# Mutating a minibinder against a Streptomyces thioesterase domain-containing protein

Our target was a thioesterase domain-containing protein from Streptomyces.

Target sequence: ALGEVEGEEAVAGRRLVLAGSSSGGTLAHGVAAALEQRGEGPAAVVLLDTYLSDNQGITQFNDVLLGGMFAREDRAAPMDGTRLTAMGGYFRLLDAWTPPAVRAPLLLVRASTPLGRPSAEAGDWRSSWAGADTVLDVPGDHFSIMEEHVATTGDAVADWLGTTLRTPDDL

Starting minibinder: DDELFSVSFEKLEKNSDEKYPVVYLRVRSPGGRYFNLVLIFLDDDEEQIRAVAEVIAEMLGLPDEERERLVREVIEALEEALRRR

In silico complex, binder last:
């Protein structure tokens, strides 16, 4: 078993970082909150261009967003009762969910390139997340930050982690 | 059997003296959309990894068989990442 390192108190014994891109960041935040309630919270949370479901910064691009997702997917799974139940849970996470408080440091990484021409009336098209402790902008759009720009995105996250997590006392 | 999720890994190499094994979980929504949950593990604590996978399975409402598969695949992905350094 891997249990040589017994987690004792939460602080310095936790080295898990949860990250998610797009709606996966919502899941990452929810998992972090659930783990904290169990005394097993992560050391940090990273949201990669994650928007709240009703944020007009991204919903103004729903057609482009949908098209981009379909272009990246070749198949749809057949529906059965079990998958319908799992899908229902996923929808409830996205549509009715409000981010609970988390104690872990939380980074919001934002794409610098919009998916289309932003409406002037919508204001800033970039995401905002009320619980984010730090906001960083990286090159790329909603999709490309995890594709051709992934190395730069990873560098930004790694740099933030290196400065944010408690430095081990040089061993 | 990647209809509900798939798991992969890579290393995040650019933090000074540290490399972070990264496990990606890609989850399929009812409309055929995917989203990515990236799990960055700084330690190889299997019990914590299992707890994370179980919490994810609960939040997604996965049936027992799929929950067991998710947990197994996350653990296997981390072990693979550790084997590669």
């Amino acid at each position: 078993a891997l249990g040589e390192v017994e987690g004792e108190e939460a602080v310095a014994g936790r080295r898990l970082v949860l990250a998610g891109s797009s709606s996966g960041g919502t899941l990452a935040h929810g998992v972090a909150a659930a783990l904290e309630q169990r005394g097993e919270g992560p050391a940090a949370v990273v949201l990669l261009d994650t928007y709240l479901s009703d944020n007009q910064g991204i919903t103004q691009f729903n057609d482009v967003l949908l098209g981009g997702m379909f272009a990246r997917e070749d198949r749809a799974a057949p529906m059965d009762g079990t998958r319908l139940t799992a899908m229902g849970g996923y929808f409830r996470l996205l549509d009715a969910w409000t981010p609970p408080a988390v104690r872990a440091p939380l980074l919001l990484v934002r794409a610098s390139t919009p998916l289309g021409r932003p409406s002037a009336e919508a204001g800033d098209w970039r995401s905002s997340w009320a619980g984010a402790d730090t906001v960083l902008d990286v090159p790329g759009d909603h999709f490309s930050i995890m594709e051709e720009h992934v190395a730069t995105t990873g560098d930004a996250v790694a740099d933030w982690l290196g400065t944010t997590l408690r430095t081990p006392d040089d061993l | 059997d990647d209809e509900l999720f798939s798991v992969s890994f890579e290393k995040l190499e650019k933090n000074s003296d540290e490399k972070y094994p990264v496990v990606y979980l890609r989850v399929r929504s009812p409309g055929g959309r995917y989203f990515n949950l990236v799990l960055i593990f700084l330690d190889d604590d299997e019990e914590q990894i299992r707890a994370v996978a179980e919490v994810i399975a609960e939040m997604l409402g996965l049936p027992d068989e799929e929950r067991e598969r998710l947990v197994r695949e996350v653990i296997e992905a981390l072990e693979e990442a550790l084997r590669r350094r």

All structures and binding effects were computed rather than measured.

## Trial 1: L39R, D44Y, D45S

We began with binder L39, which grazed target V17 and L18, and two loop aspartates without steady contacts. When the mutations were modeled, the complex was destabilized, so the starting design remained the incumbent. No reliable pose emerged; perhaps arginine suited those greasy neighbors poorly.

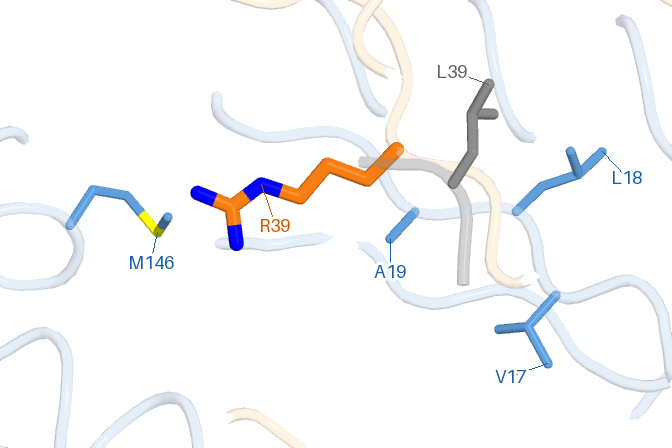
L39R near target V17, L18, A19 and M146, with the old side chain gray, the new one orange and target residues blue. In every panel, a dashed line is a polar contact in that particular model; the text goes by what most predictions agree on, which may be fewer bonds.

## Trial 2: R28K, I40Y

Binder R28 touched target A76, while I40 packed against target V17 and hydrogen-bonded to it backbone to backbone. Following the mutations, the predicted complex was less stable. Its pose was uncertain, but bulky tyrosine may have disturbed that strand pairing.

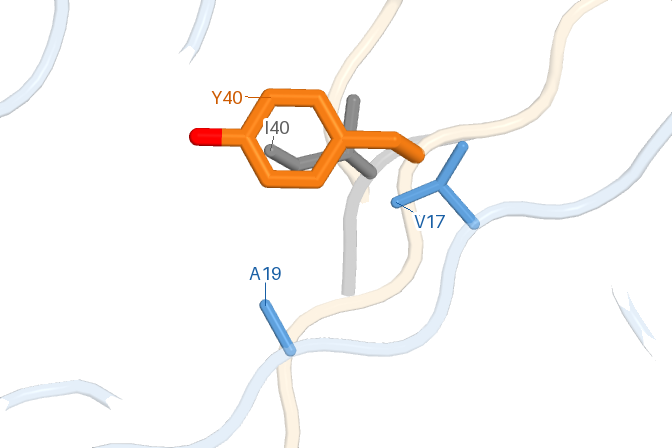
I40Y near target V17 and A19.

## Trial 3: N36Q, L37N, V52L

Binder N36 hydrogen-bonded to target S21, L37 touched target L27 and A28, and V52 met target L16 and L35. This variant underperformed the incumbent in prediction and could not be placed confidently. Making L37 polar plausibly cost hydrophobic packing.

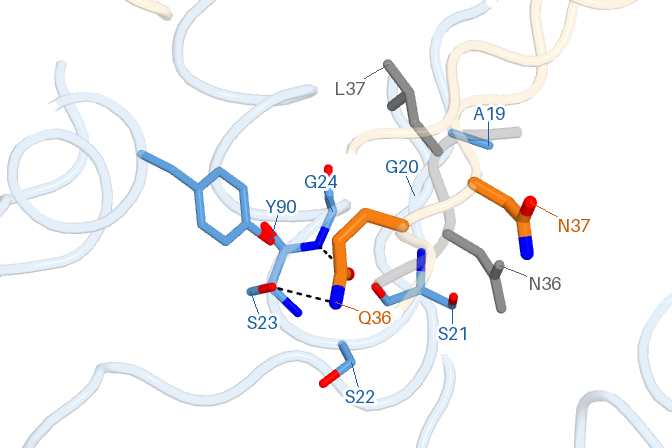
L37N and N36Q near target A19, S21, G24 and Y90.

## Trial 4: N15H, V52N, L60K

Binder N15 had no steady partner, V52 lay against target L16 and L35, and L60 brushed target Y90. The predicted affinity fell sharply. Without a dependable pose, we could only suspect the two swaps from hydrophobic to polar.

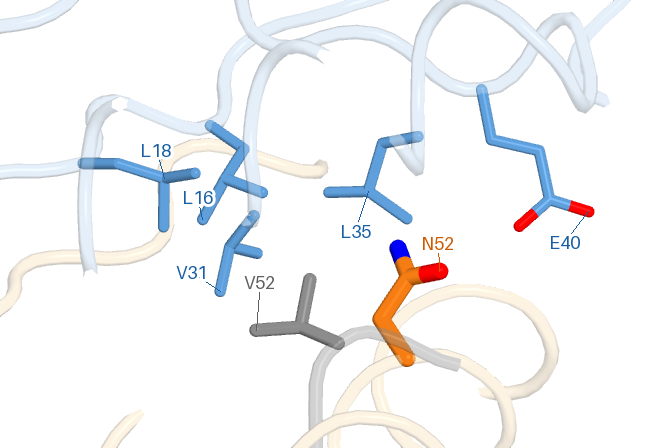
V52N, laid onto the earlier pose, near target L16, V31 and L35.

## Trial 5: Y20K, I56Q

Binder Y20 skimmed target A158 and L161, and I56 rested on target V31. When both were replaced, the modeled complex was destabilized. The placement was unresolved, though lysine and glutamine seemed poor partners for nonpolar surfaces.

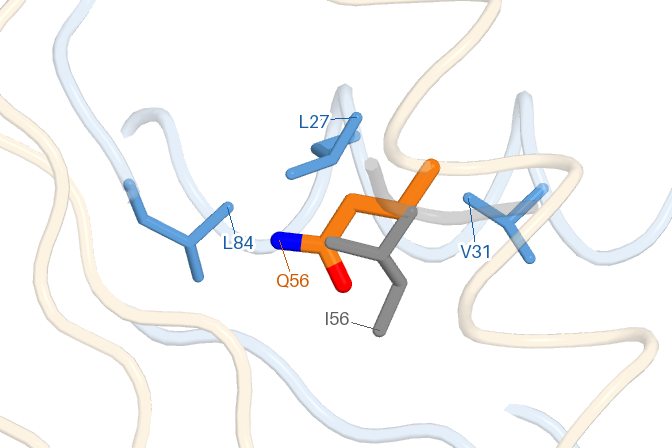
I56Q near target L27, V31 and L84.

## Trial 6: D43R, G61Y, L62V

Binder D43 touched target R15; G61 and L62 had no lasting contacts. Following these mutations, the complex was predicted to be less stable, and the starting design still stood. No trustworthy pose appeared, but two neighboring arginines might have repelled each other.

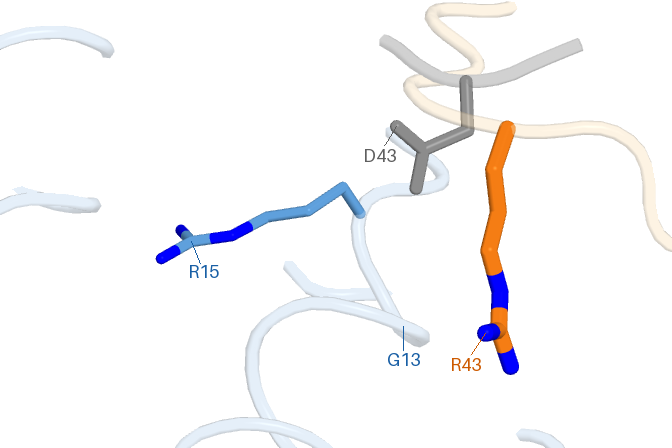
D43R near target G13 and R15.

## Trial 7: D1S, E18Y, R33N

Binder R33 packed against target M69, while D1 and E18 held nothing steadily. This variant far outperformed the incumbent in prediction, and all three mutations were carried forward.

Binder Y18 reached target G154, N33 kept M69, and S1 stayed free. Binder L60 gained target L27, although packing on target Y90 and L16 diminished. An aromatic ring can lie against the backbone that glycine leaves exposed, which may have helped, but no mutation was tested alone.

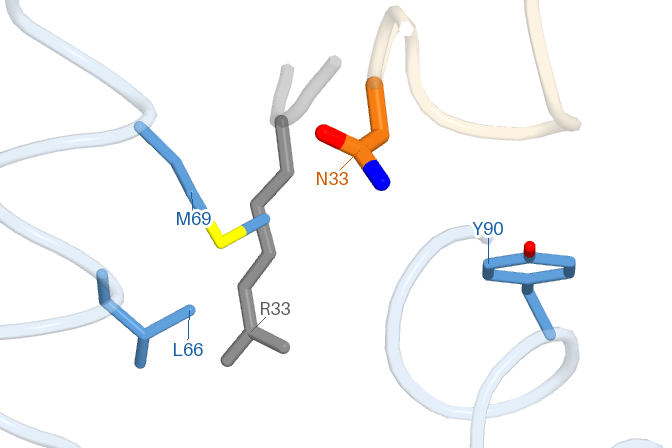
R33N near target L66, M69 and Y90.

## Trial 8: N15G, S16G

Neither of these binder loop residues touched the target consistently. The pair was predicted to reduce affinity. Binder G15 only grazed target D155, and L60 lost target L27, despite gains elsewhere. Adjacent glycines may have loosened the loop too much.

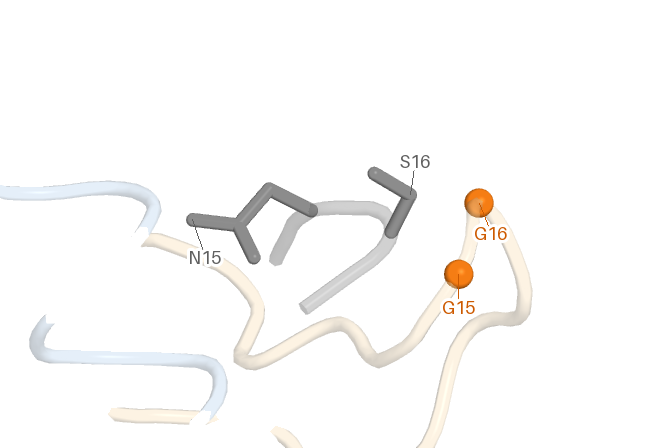
N15G and S16G, with the old binder laid onto the new pose and no target residue close enough to draw.

## Trial 9: S16G, F35H, V55I

Binder S16 was free, F35 contacted target S23, G24 and L27, and V55 nestled among target V31, A34, L35 and R38. When the mutations were modeled, the complex was strongly destabilized.

The pose shifted. Binder H35 hydrogen-bonded to target S23 and touched Y90, while I55 lost target R38. Polar histidine may have been a poor substitute for phenylalanine's greasy ring.

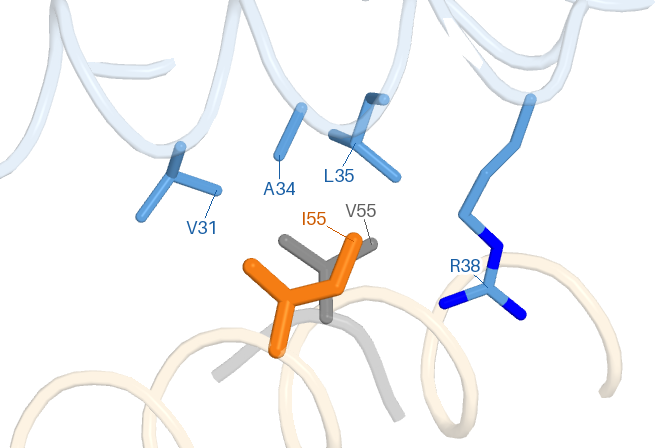
V55I among target V31, A34, L35 and R38.

## Trial 10: L37V, D43E, V55I

Binder L37 packed on target L27 and A28, D43 formed a salt bridge with target R15, and V55 occupied its four-residue site. Following the mutations, the predicted complex was far less stable.

In a shifted pose, binder V37 made only glancing contacts and E43 switched to target R14. Target R38 lost both its packing with position 55 and its salt bridge to binder E54. Valine was probably too short at 37.

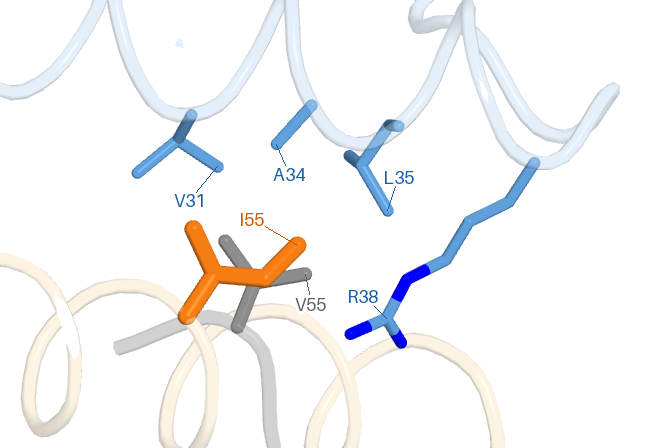
V55I beside target V31, A34, L35 and R38.

## Trial 11: V38S, L42V

Binder V38 paired backbones with target A19; L42 did so with target R15 and also packed on V17. The variant fell far below the incumbent in prediction. The pose moved and both backbone pairings survived, but binder V42 lost target V17, suggesting that leucine's reach mattered.

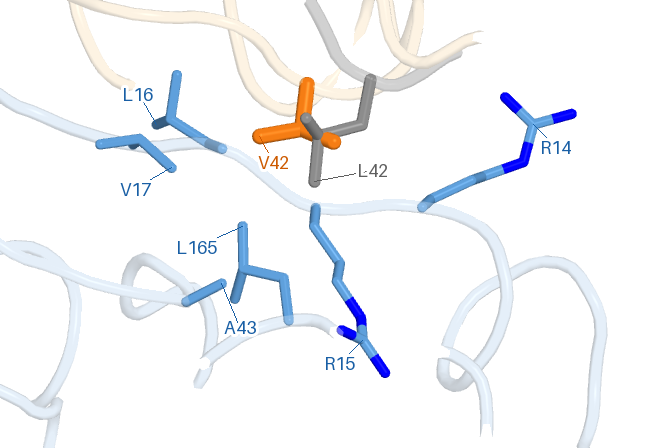
L42V near target R15, V17 and L165.

## Trial 12: S16G, V38S

Binder S16 had no steady contact, and V38 lay against target A19. Together, these mutations were predicted to enhance affinity, and both entered the new incumbent.

Binder G16 remained free and S38 kept its contacts, so the local chemistry explained little. The binder shifted, bringing L12 onto target G154 and A158 and K14 onto target D159, while giving up contacts with target M69 and L27. That repositioning may have supplied the gain. Each mutation had previously lost in other company, so neither earned sole credit.

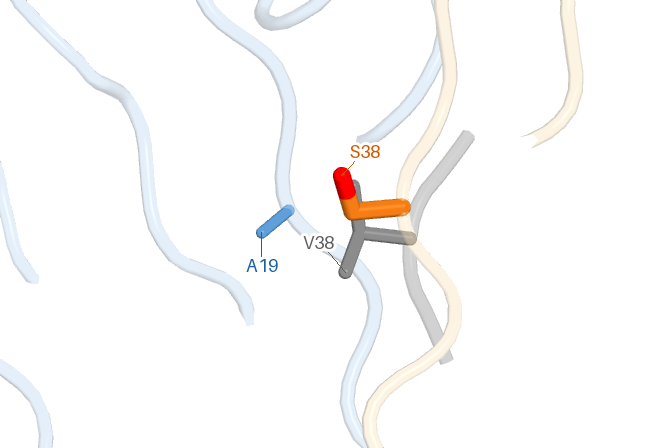
V38S beside target A19.

## Trial 13: K14D, M59R

Binder K14 formed a salt bridge with target D159, and M59 packed on target G30, V31 and L93. When the mutations were modeled, the complex was greatly destabilized.

Binder D14 made no steady contact, R59 lost target L93, and the shifted binder released L12 from target G154 and A158. Reversing the charge facing an aspartate and charging a hydrophobic contact could both have hurt.

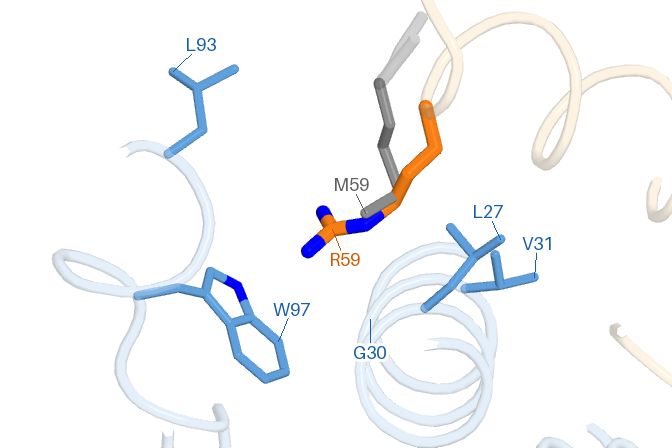
M59R near target G30, V31 and L93.

## Trial 14: L42V, D43E

Binder L42 now packed on target R15, V17 and L165, and D43 touched target R15. Following the mutations, the computed complex was less stable. Binder E43 kept its partner and V42 kept its backbone bond, but V42 packed only on target L165. Again, valine looked too short.

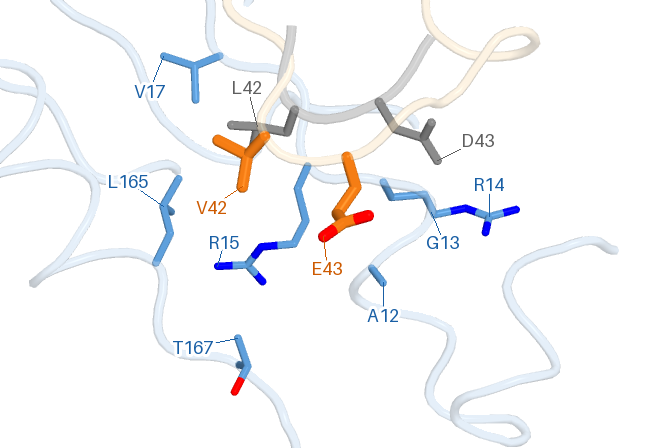
L42V and D43E near target R15, V17 and L165.

## Trial 15: K14D, L60M

Binder K14 paired with target D159, while L60 just brushed target A86. The variant greatly underperformed the incumbent in prediction. Neither new residue held the target, the pose shifted, and binder N15 lost its hydrogen bond to target D155. A second large loss with K14D pointed toward the charge reversal.

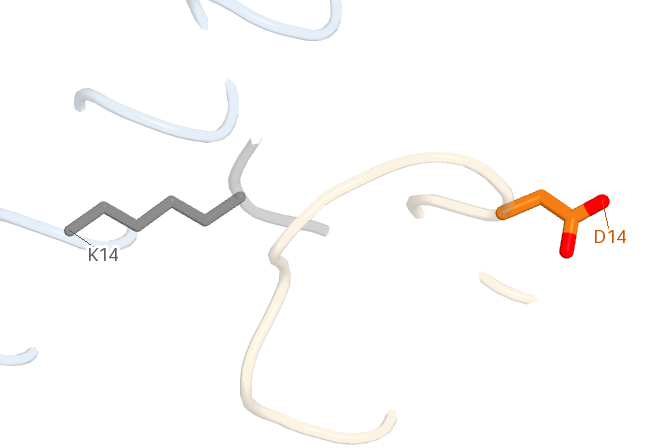
K14D, with the old binder laid onto the new pose and no target residue close enough to draw.

## Trial 16: F35H, L42V, V55I

Binder F35 packed on target Y90 and L94, L42 on target R15, V17 and L165, and V55 on target V31, A34, L35 and R38. The combination was predicted to reduce affinity.

Binder H35 traded target L94 for a hydrogen bond to S23, V42 retained only its backbone bond, and I55 kept every partner. Lost hydrophobic packing at 35 and 42 seemed the likelier cause.

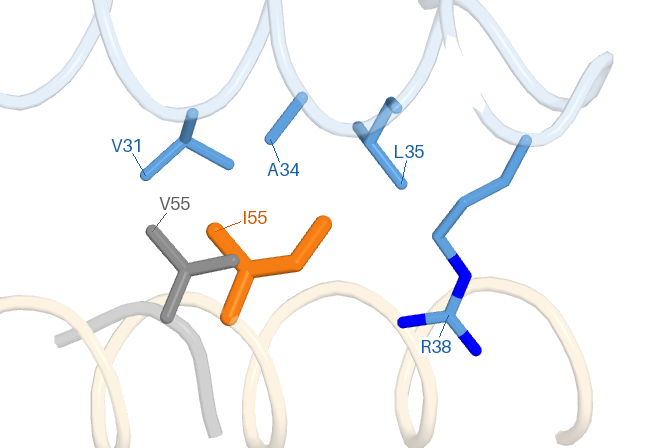
V55I amid target V31, A34, L35 and R38.

## What the predictions favored

The best design came from trial 12 and carried D1S, S16G, E18Y, R33N and V38S. Its modeled interface was confident, and its predicted binding far exceeded that of the start.

Final sequence: SDELFSVSFEKLEKNGDYKYPVVYLRVRSPGGNYFNLSLIFLDDDEEQIRAVAEVIAEMLGLPDEERERLVREVIEALEEALRRR

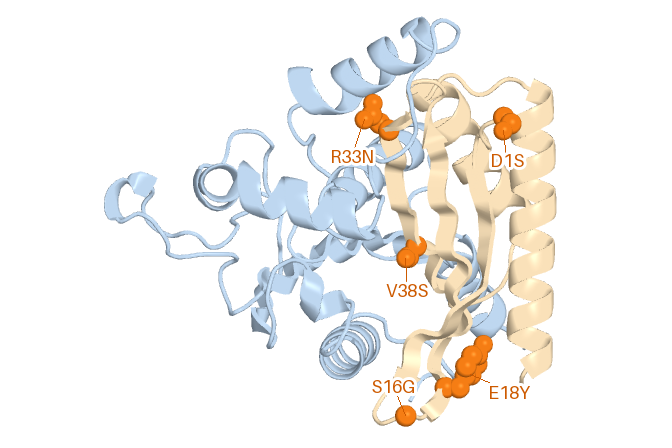
The final complex, with the target pale blue, the binder pale orange and side chains differing from the start as orange spheres.

The predictions favored a binder whose positions 38, 40 and 42 paired backbones with target A19, V17 and R15. Serine sufficed at 38, isoleucine was retained at 40, and leucine suited 42. Hydrophobic side chains carried much of the rest: binder F35 on target Y90 and L94, L37 on A28, V55 and M59 around V31, and L12 on G154 and A158. Complementary charges completed the interface, with binder K14 facing target D159, D45 facing R15, E54 facing R38 and D2 facing R83.

Since mutations always came in groups, the cautions remained inferences. The predictions argued against an acid at binder position 14, shorter side chains at 37 or 42, isoleucine at 55, and polar or charged replacements at 35, 37, 52, 56 and 59.